Q: The target is the cell wall synthesis protein Wag31 from Mycobacteriales: MGLSADDVRAVTFSKPPFGARGYREDDVDDFLDRVEATLRGADRLTAAEVREITFRRPRFGHRGYDEREVDAFLDLVEKTLTR

The starting binder is a nanobody, numbered sequentially along its chain: QVQLVETGGGLVQPGGSLRLSCTASGFTFSQAMMNWVRQAPGKGLEWLSGIRDRQDKTYYADSVKGRFTISRDNAKNTLYLQMNSLQPDDTAVYFCAKAHQVLLPGGVLAIDFDYWGQGTQVTVSS

Here is the predicted structure of the unmutated complex.
């Protein structure tokens, strides 16, 4: 099943478990903007780029997005772009 | 079908080590997110660790972080769990499980386990 651009716009992520730090929200949000644009035909992100993307840790005092949820969503993105 | 078969359980003394194996078939193992889950006597299921294809990323529950190591050999379709510093409360049936992810309405991501092995018993006893 492929993702739509609207699916990417709608996705939300939990905070990581107490005491853990996830991915920096800004980095994830910026990358998802590229994913959305790609699915609308305005950018050319590839499945390989999705496989290789890394995100910084959140700034001190911030928990970020849960890694497992972000990584799971990126699997769906990669599958969509491989089609 | 999908088959997951765990081996390597047994009786071990406190402080000891065991290595569990899970042989997989019926799906593209190298692309799957694979997990270890355990069930202690009279308790519910406890997720322990996961490994996924992208970047070989690994995840651990706090209860096992630093003692257990997940790994896999894609050429042998085999998932591993190295368990060190075992204690009596690690006694459980250990399961290999395959995950998949689903985007739910409202943009909420769910991670489900769609296939499970039959489990291997680990007993830590003094």
């Amino acid at each position: 099943m492929g993702l739509s651009a609207d699916d990417v716009r709608a996705v939300t992520f939990s905070k990581p478990p107490f005491g853990a730090r996830g991915y920096r929200e800004d980095d994830v949000d910026d990358f998802l903007d590229r994913v959305e644009a790609t699915l609308r035909g305005a950018d050319r992100l590839t499945a390989a780029e999705v496989r290789e993307i890394t995100f910084r840790r959140p700034r001190f005092g911030h928990r970020g997005y849960d890694e497992r949820e972000v990584d799971a969503f990126l699997d769906l993105v990669e599958k969509t772009l491989t089609r | 079908q999908v088959q997951l078969v765990e081996t390597g359980g047994g009786l071990v003394q406190p402080g000891g080590s065991l290595r569990l194996s899970c042989t997989a078939s019926g799906f593209t193992f190298s692309q799957a997110m694979m997990n270890w889950v355990r069930q202690a006597p009279g308790k519910g299921l406890e997720w322990l660790s996961g490994i996924r294809d992208r970047q070989d990323k690994t995840y651990y529950a706090d209860s096992v972080k630093g003692r257990f190591t997940i790994s896999r050999d894609n050429a042998k379709n085999t998932l591993y769990l190295q368990m060190n510093s075992l204690q009596p409360d690690d006694t459980a049936v250990y399961f290999c499980a395959k995950a998949h992810q689903v985007l739910l309405p409202g943009g909420v991501l769910a991670i489900d386990f769609d296939y499970w092995g039959q489990g291997t018993q680990v007993t830590v006893s003094s």

A: Every structure and outcome here is computed, and none is measured.

Q: What does L109→Q do to the strength of the complex?

A: It is predicted to weaken it greatly. In the starting design, this CDR3 leucine rests against target E69, A72 and F73, whereas the glutamine variant has no reliable pose. A polar amide is probably a poor match for the nonpolar surface of the alanine and phenylalanine.

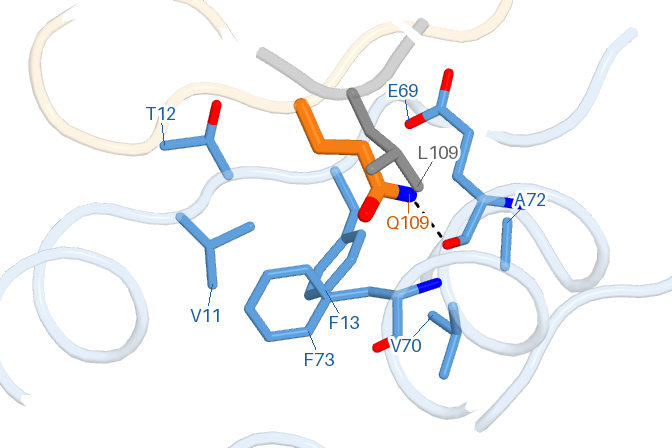
L109→Q near target E69, A72 and F73, with the old side chain gray, the new one orange and target residues blue. These views use one predicted model apiece and draw its polar contacts as dashes; the description keeps to bonds found in a majority of the models.

Q: I'm deciding whether to order the Q55→Y variant. Does it bind better or worse than the running best?

A: Worse; predicted binding drops. Binder Q55, in CDR2, hydrogen-bonds to the backbone of target R51 and I53. With tyrosine, the binder cannot be placed with confidence. A rigid ring may be unable to reach backbone groups the way a flexible amide does.

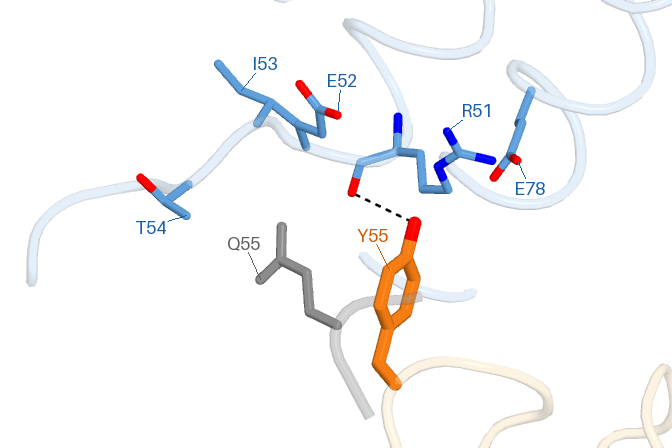
Q55→Y beside target R51, E52 and I53.

Q: Would G106→S tighten or loosen the grip on the target?

A: Tighten it, by prediction. This CDR3 position only grazes target A10 with either residue, and binder L109 loses its contact with target A72, so the contacts don't explain the gain. Serine might restrain a flexible loop. The replacement is carried forward in the new running best.

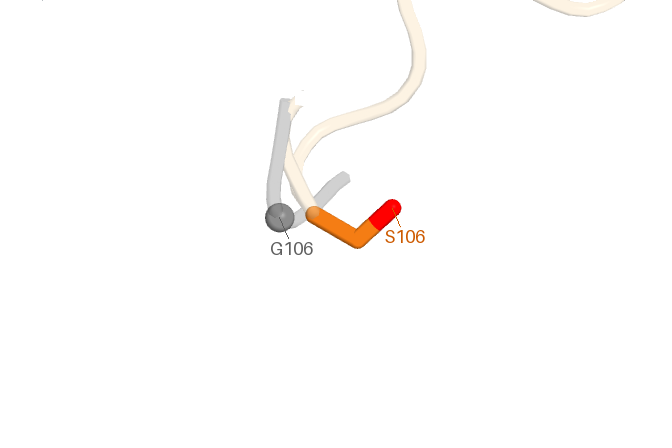
G106→S, with no target residue near enough to be drawn.

Q: How does R54→Y affect the strength of the complex?

A: The modelled complex weakens. In the running best, this CDR2 arginine forms a salt bridge with target D71, hydrogen-bonds to the backbone of target I53 and lies against target R51 and L74. Tyrosine gives no dependable pose in this setting. Losing the salt bridge may matter, at least with the binder's present neighbouring residues.

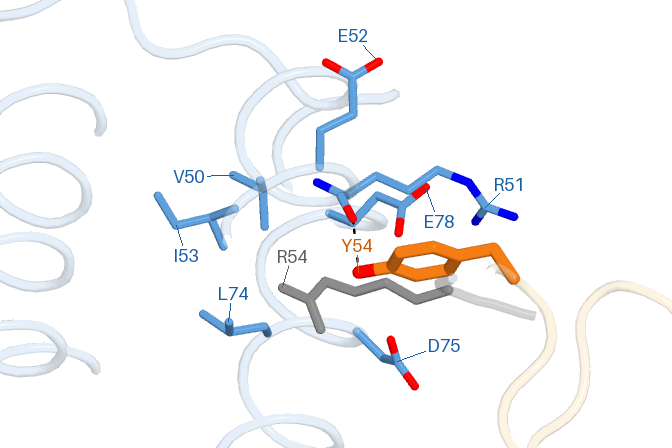
R54→Y among target V50, R51, L74 and D75.

Q: Would a V108→W variant bind better or worse than the running best?

A: Far worse, according to the prediction. Binder V108, in CDR3, only brushes target T12, and the tryptophan variant finds no convincing placement. So light a contact doesn't account for the loss, though the large ring could crowd the target or distort the loop.

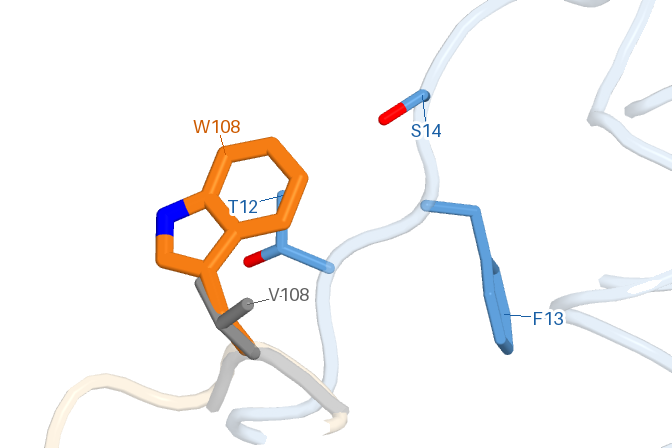
V108→W next to target T12, F13 and S14.

Q: Would R54→E tighten or loosen the grip?

A: It is expected to loosen it sharply. The arginine's salt bridge to target D71 is no longer possible, and no trustworthy pose emerges. Glutamate would bring a negative charge close to target D71 and D75, so repulsion plausibly explains why it costs more than neutral tyrosine.

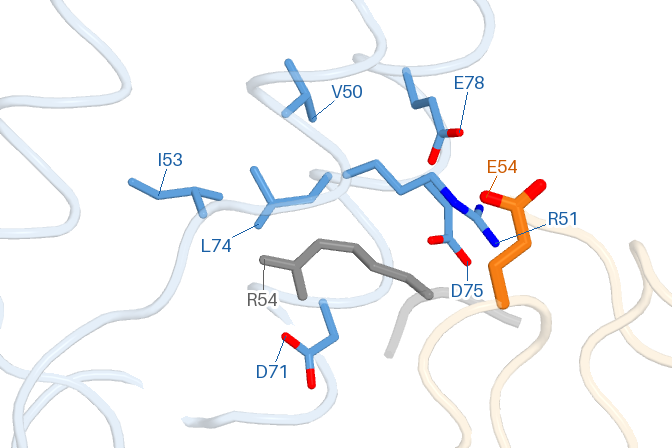
R54→E laid onto the earlier design's pose, near target R51, D71 and D75.

Q: What does Q55→K do to the strength of the complex?

A: It weakens the predicted complex. In the running best, the glutamine hydrogen-bonds to the backbone of target R51, E52 and I53; with lysine, the binding geometry is uncertain. Taken with the tyrosine result, this suggests that the site suits an amide of glutamine's length, able both to donate and to accept hydrogen bonds.

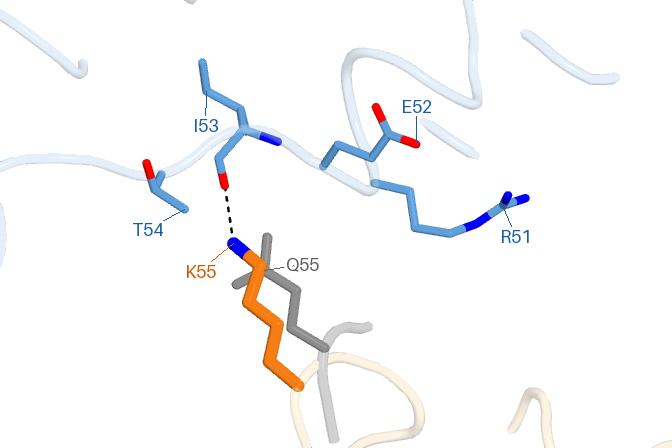
Q55→K alongside target R51, E52, I53 and T54.

Q: If I order L103→F, should I expect better or worse binding?

A: Much worse; computed binding falls steeply. This CDR3 leucine nestles against target D7, V11 and F73, and the phenylalanine variant has no well-defined pose. Both side chains are hydrophobic, so size and shape are the likely problem.

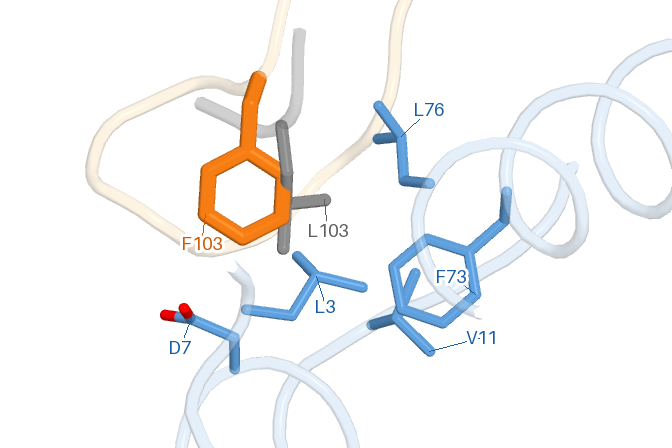
L103→F facing target D7, V11 and F73.

Q: Does K57→R tighten or loosen the hold on the target?

A: It loosens the modelled hold. The CDR2 lysine forms salt bridges with target E67 and D71, despite lying near the target's own R57. Arginine keeps the D71 bridge and hydrogen-bonds to target Y23, but gives up E67.

Binder L109 and I111 gain some packing. However, binder R54 loses its contacts with target D71 and L74 and comes near the like charge of target R51, while binder Q55 loses a backbone bond. The bulkier charged group seems to unsettle its neighbours.

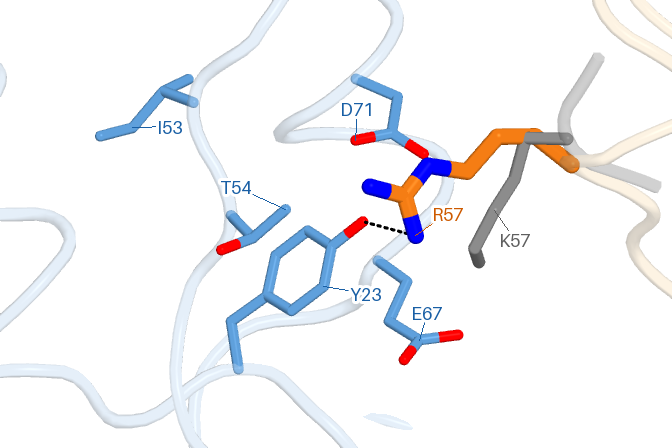
K57→R near target Y23, E67 and D71.

Q: What happens to the strength of the complex with L103→Y?

A: It falls a long way in the prediction. Leucine's fit against target D7, V11 and F73 gives way to a complex that cannot be modelled confidently. Two aromatic replacements now point to a space that suits a branched aliphatic side chain better than a ring.

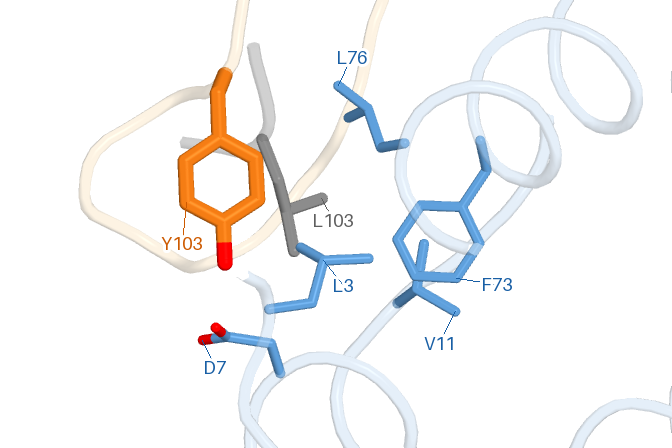
L103→Y among target L3, D7, V11, F73 and L76.

Q: I'm considering R52→I. Does it bind better or worse than the running best?

A: Better; predicted binding improves. This CDR2 position keeps its packing against target D71 but loses a salt bridge to target D75. Binder N35 gains a hydrogen bond to target R68, and binder D53 gains a backbone hydrogen bond with target R51, though it also nears the like charge of target D75. Binder R54, L109 and I111 each lose a packing contact.

These mixed changes offer no clear explanation, although a compact side chain may leave the loop more room. The running best now carries G106→S + R52→I.

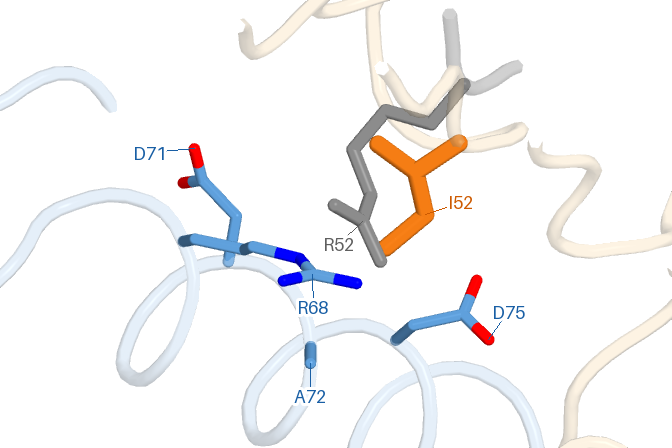
R52→I beside target D71, A72 and D75.

Q: Would Y59→R tighten or loosen the grip?

A: Loosen it considerably, as modelled. The CDR2 tyrosine lies across target E67, R68 and D71 and hydrogen-bonds to D71. Arginine still touches R68 and forms a salt bridge with D71, but binder N35 and W47 both lose contact with target R68. Gains at binder Q31, Q55 and I111 apparently cannot make up for this and for the missing ring.

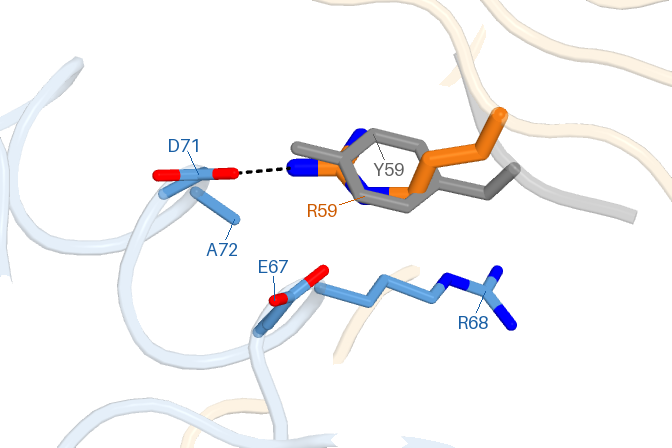
Y59→R against target E67, R68 and D71.

Q: What does R54→Y do to the complex when made on the current running best?

A: It is predicted to strengthen it greatly. Arginine here bonds to the backbone of target V50 and I53, pairs with D71 and touches L74. Tyrosine keeps the V50 bond, packs against target V50, R51, D71, L74 and D75, and adds a backbone hydrogen bond with D75. Target R51 also gains packing from binder Q55 and a salt bridge from binder D56, while binder N35, Q55 and Y59 each lose a contact.

The same replacement hurts in the earlier trial, and the two backgrounds differ only at binder position 52. Isoleucine there may let the ring settle where arginine does not. The running best becomes G106→S + R52→I + R54→Y.

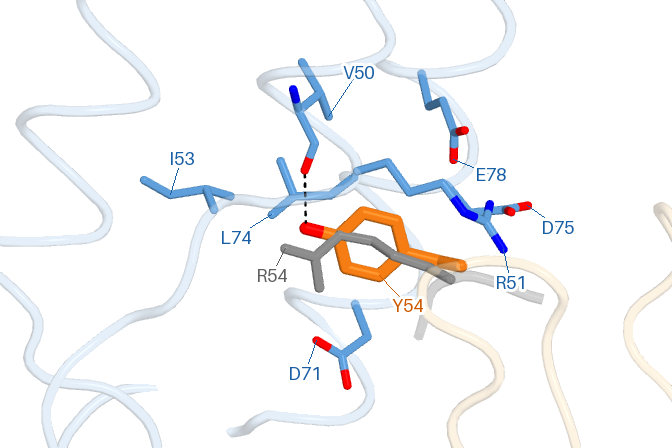
R54→Y surrounded by target V50, R51, D71, L74 and D75.

Q: Is M33→E a better or worse binder than the running best?

A: Worse; expected affinity drops. The CDR1 methionine hardly reaches target A72. Glutamate makes a salt bridge with target R68, and binder N35 regains its bond to that residue. But binder Q101, in CDR3, loses its hydrogen bonds to target A72 and D75 and its packing on L76, which probably outweighs the new charge pair.

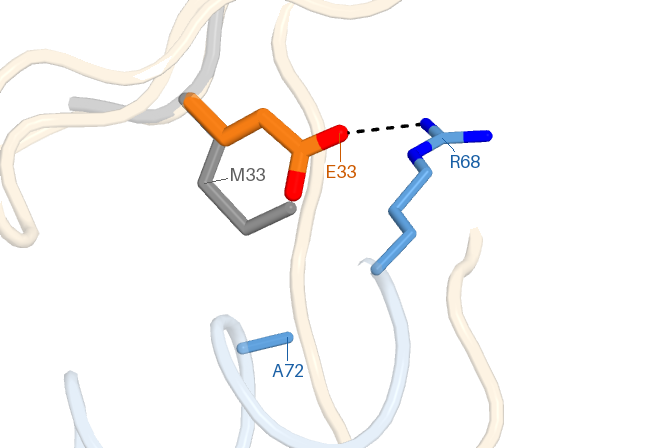
M33→E near target R68 and A72.

Q: Would Q31→R make the grip tighter or looser?

A: Looser, in the prediction. This CDR1 glutamine leans on target K79. Arginine keeps that contact but sets a positive charge beside the lysine's, making repulsion the likely cause.

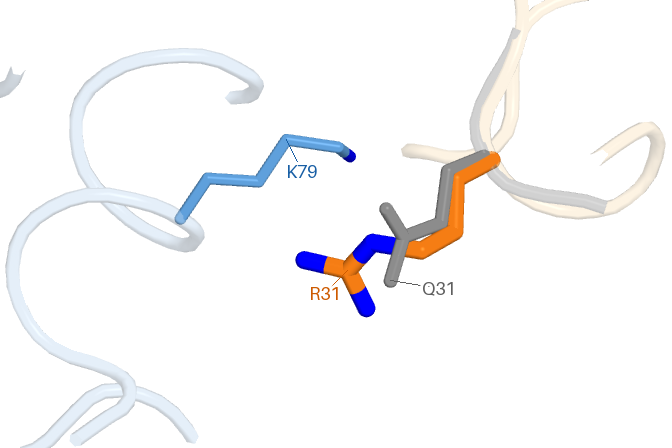
Q31→R next to target K79.

Q: What does G107→W do to the strength of the complex?

A: It severely weakens the computed complex. This CDR3 glycine makes a backbone-to-backbone hydrogen bond with target T12, and the tryptophan variant has no credible pose. Such a close approach of the two chains may need glycine's small size or its freedom to bend.

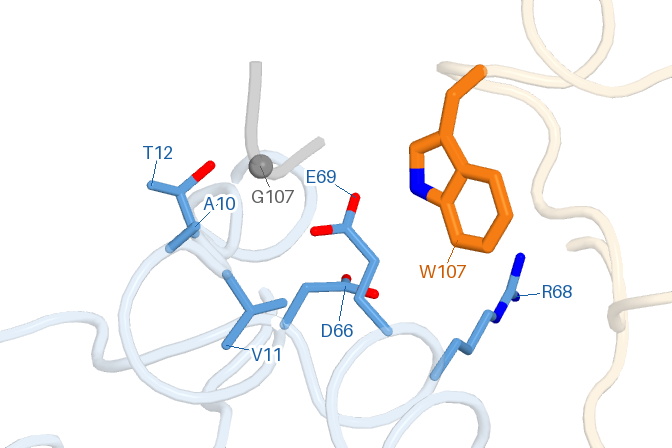
G107→W laid onto the earlier design's pose, near target A10, V11, T12 and E69.

Q: Would Q31→G bind better or worse than the running best?

A: Neither; predicted binding is about the same. Glutamine's packing against target K79 shrinks to a faint touch, so that contact seems to contribute little. This fits the idea that arginine's penalty comes from its charge. The running best keeps Q31.

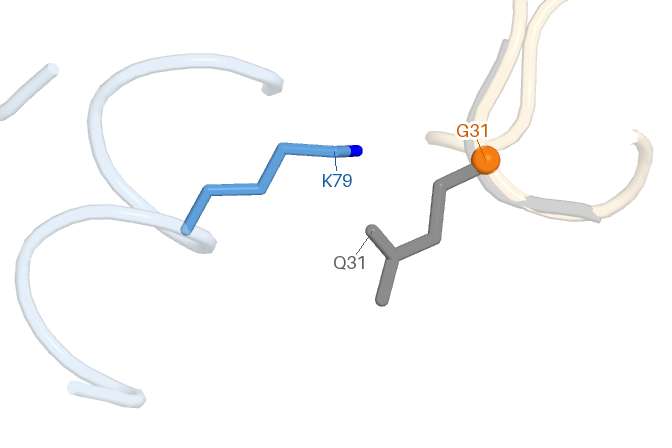
Q31→G beside target K79.

Q: Which design is best overall?

A: The one with G106→S + R52→I + R54→Y. It is predicted to bind far better than the start, and its interface is modelled with confidence.

Its sequence is: QVQLVETGGGLVQPGGSLRLSCTASGFTFSQAMMNWVRQAPGKGLEWLSGIIDYQDKTYYADSVKGRFTISRDNAKNTLYLQMNSLQPDDTAVYFCAKAHQVLLPSGVLAIDFDYWGQGTQVTVSS

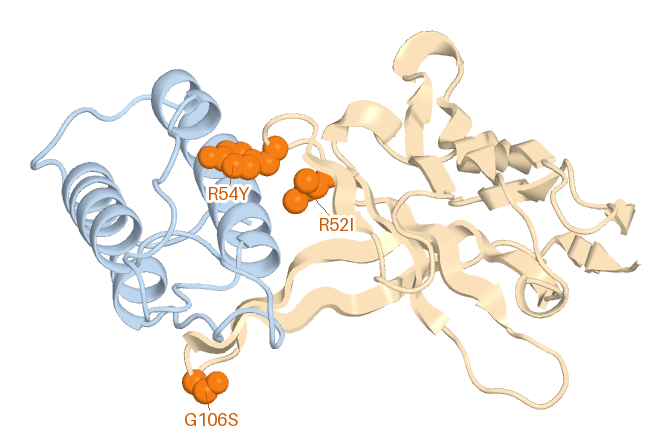
The whole final complex, with the target pale blue, the binder pale orange and the side chains from G106→S + R52→I + R54→Y as orange spheres.

Q: What does this target want from a binder?

A: In CDR2, the predictions favor compact I52 together with aromatic Y54, whose ring lies between target V50 and R51 and the helix bearing D71, L74 and D75. Around them, they favor an amide at binder position 55 for the target backbone, lysine at 57 for target D71, and tyrosine at 59, which shares target R68 with framework W47. Binder D53 and D56 pair with target R51, though no trial tests them.

In CDR3, they favor serine at 106, glycine at 107 against the backbone of target T12, and leucines at 103 and 109 for the nonpolar patch around target V11, A72 and F73. Binder Q101's hydrogen bonds also look worth preserving.

On the binder, the predictions argue against large rings at 103, 107 and 108, a polar residue at 109, glutamate at 33 or 54, and arginine at 31, 57 or 59. A new salt bridge need not help when neighbouring contacts are lost, and a replacement disfavored in one background can be favored once a nearby residue changes.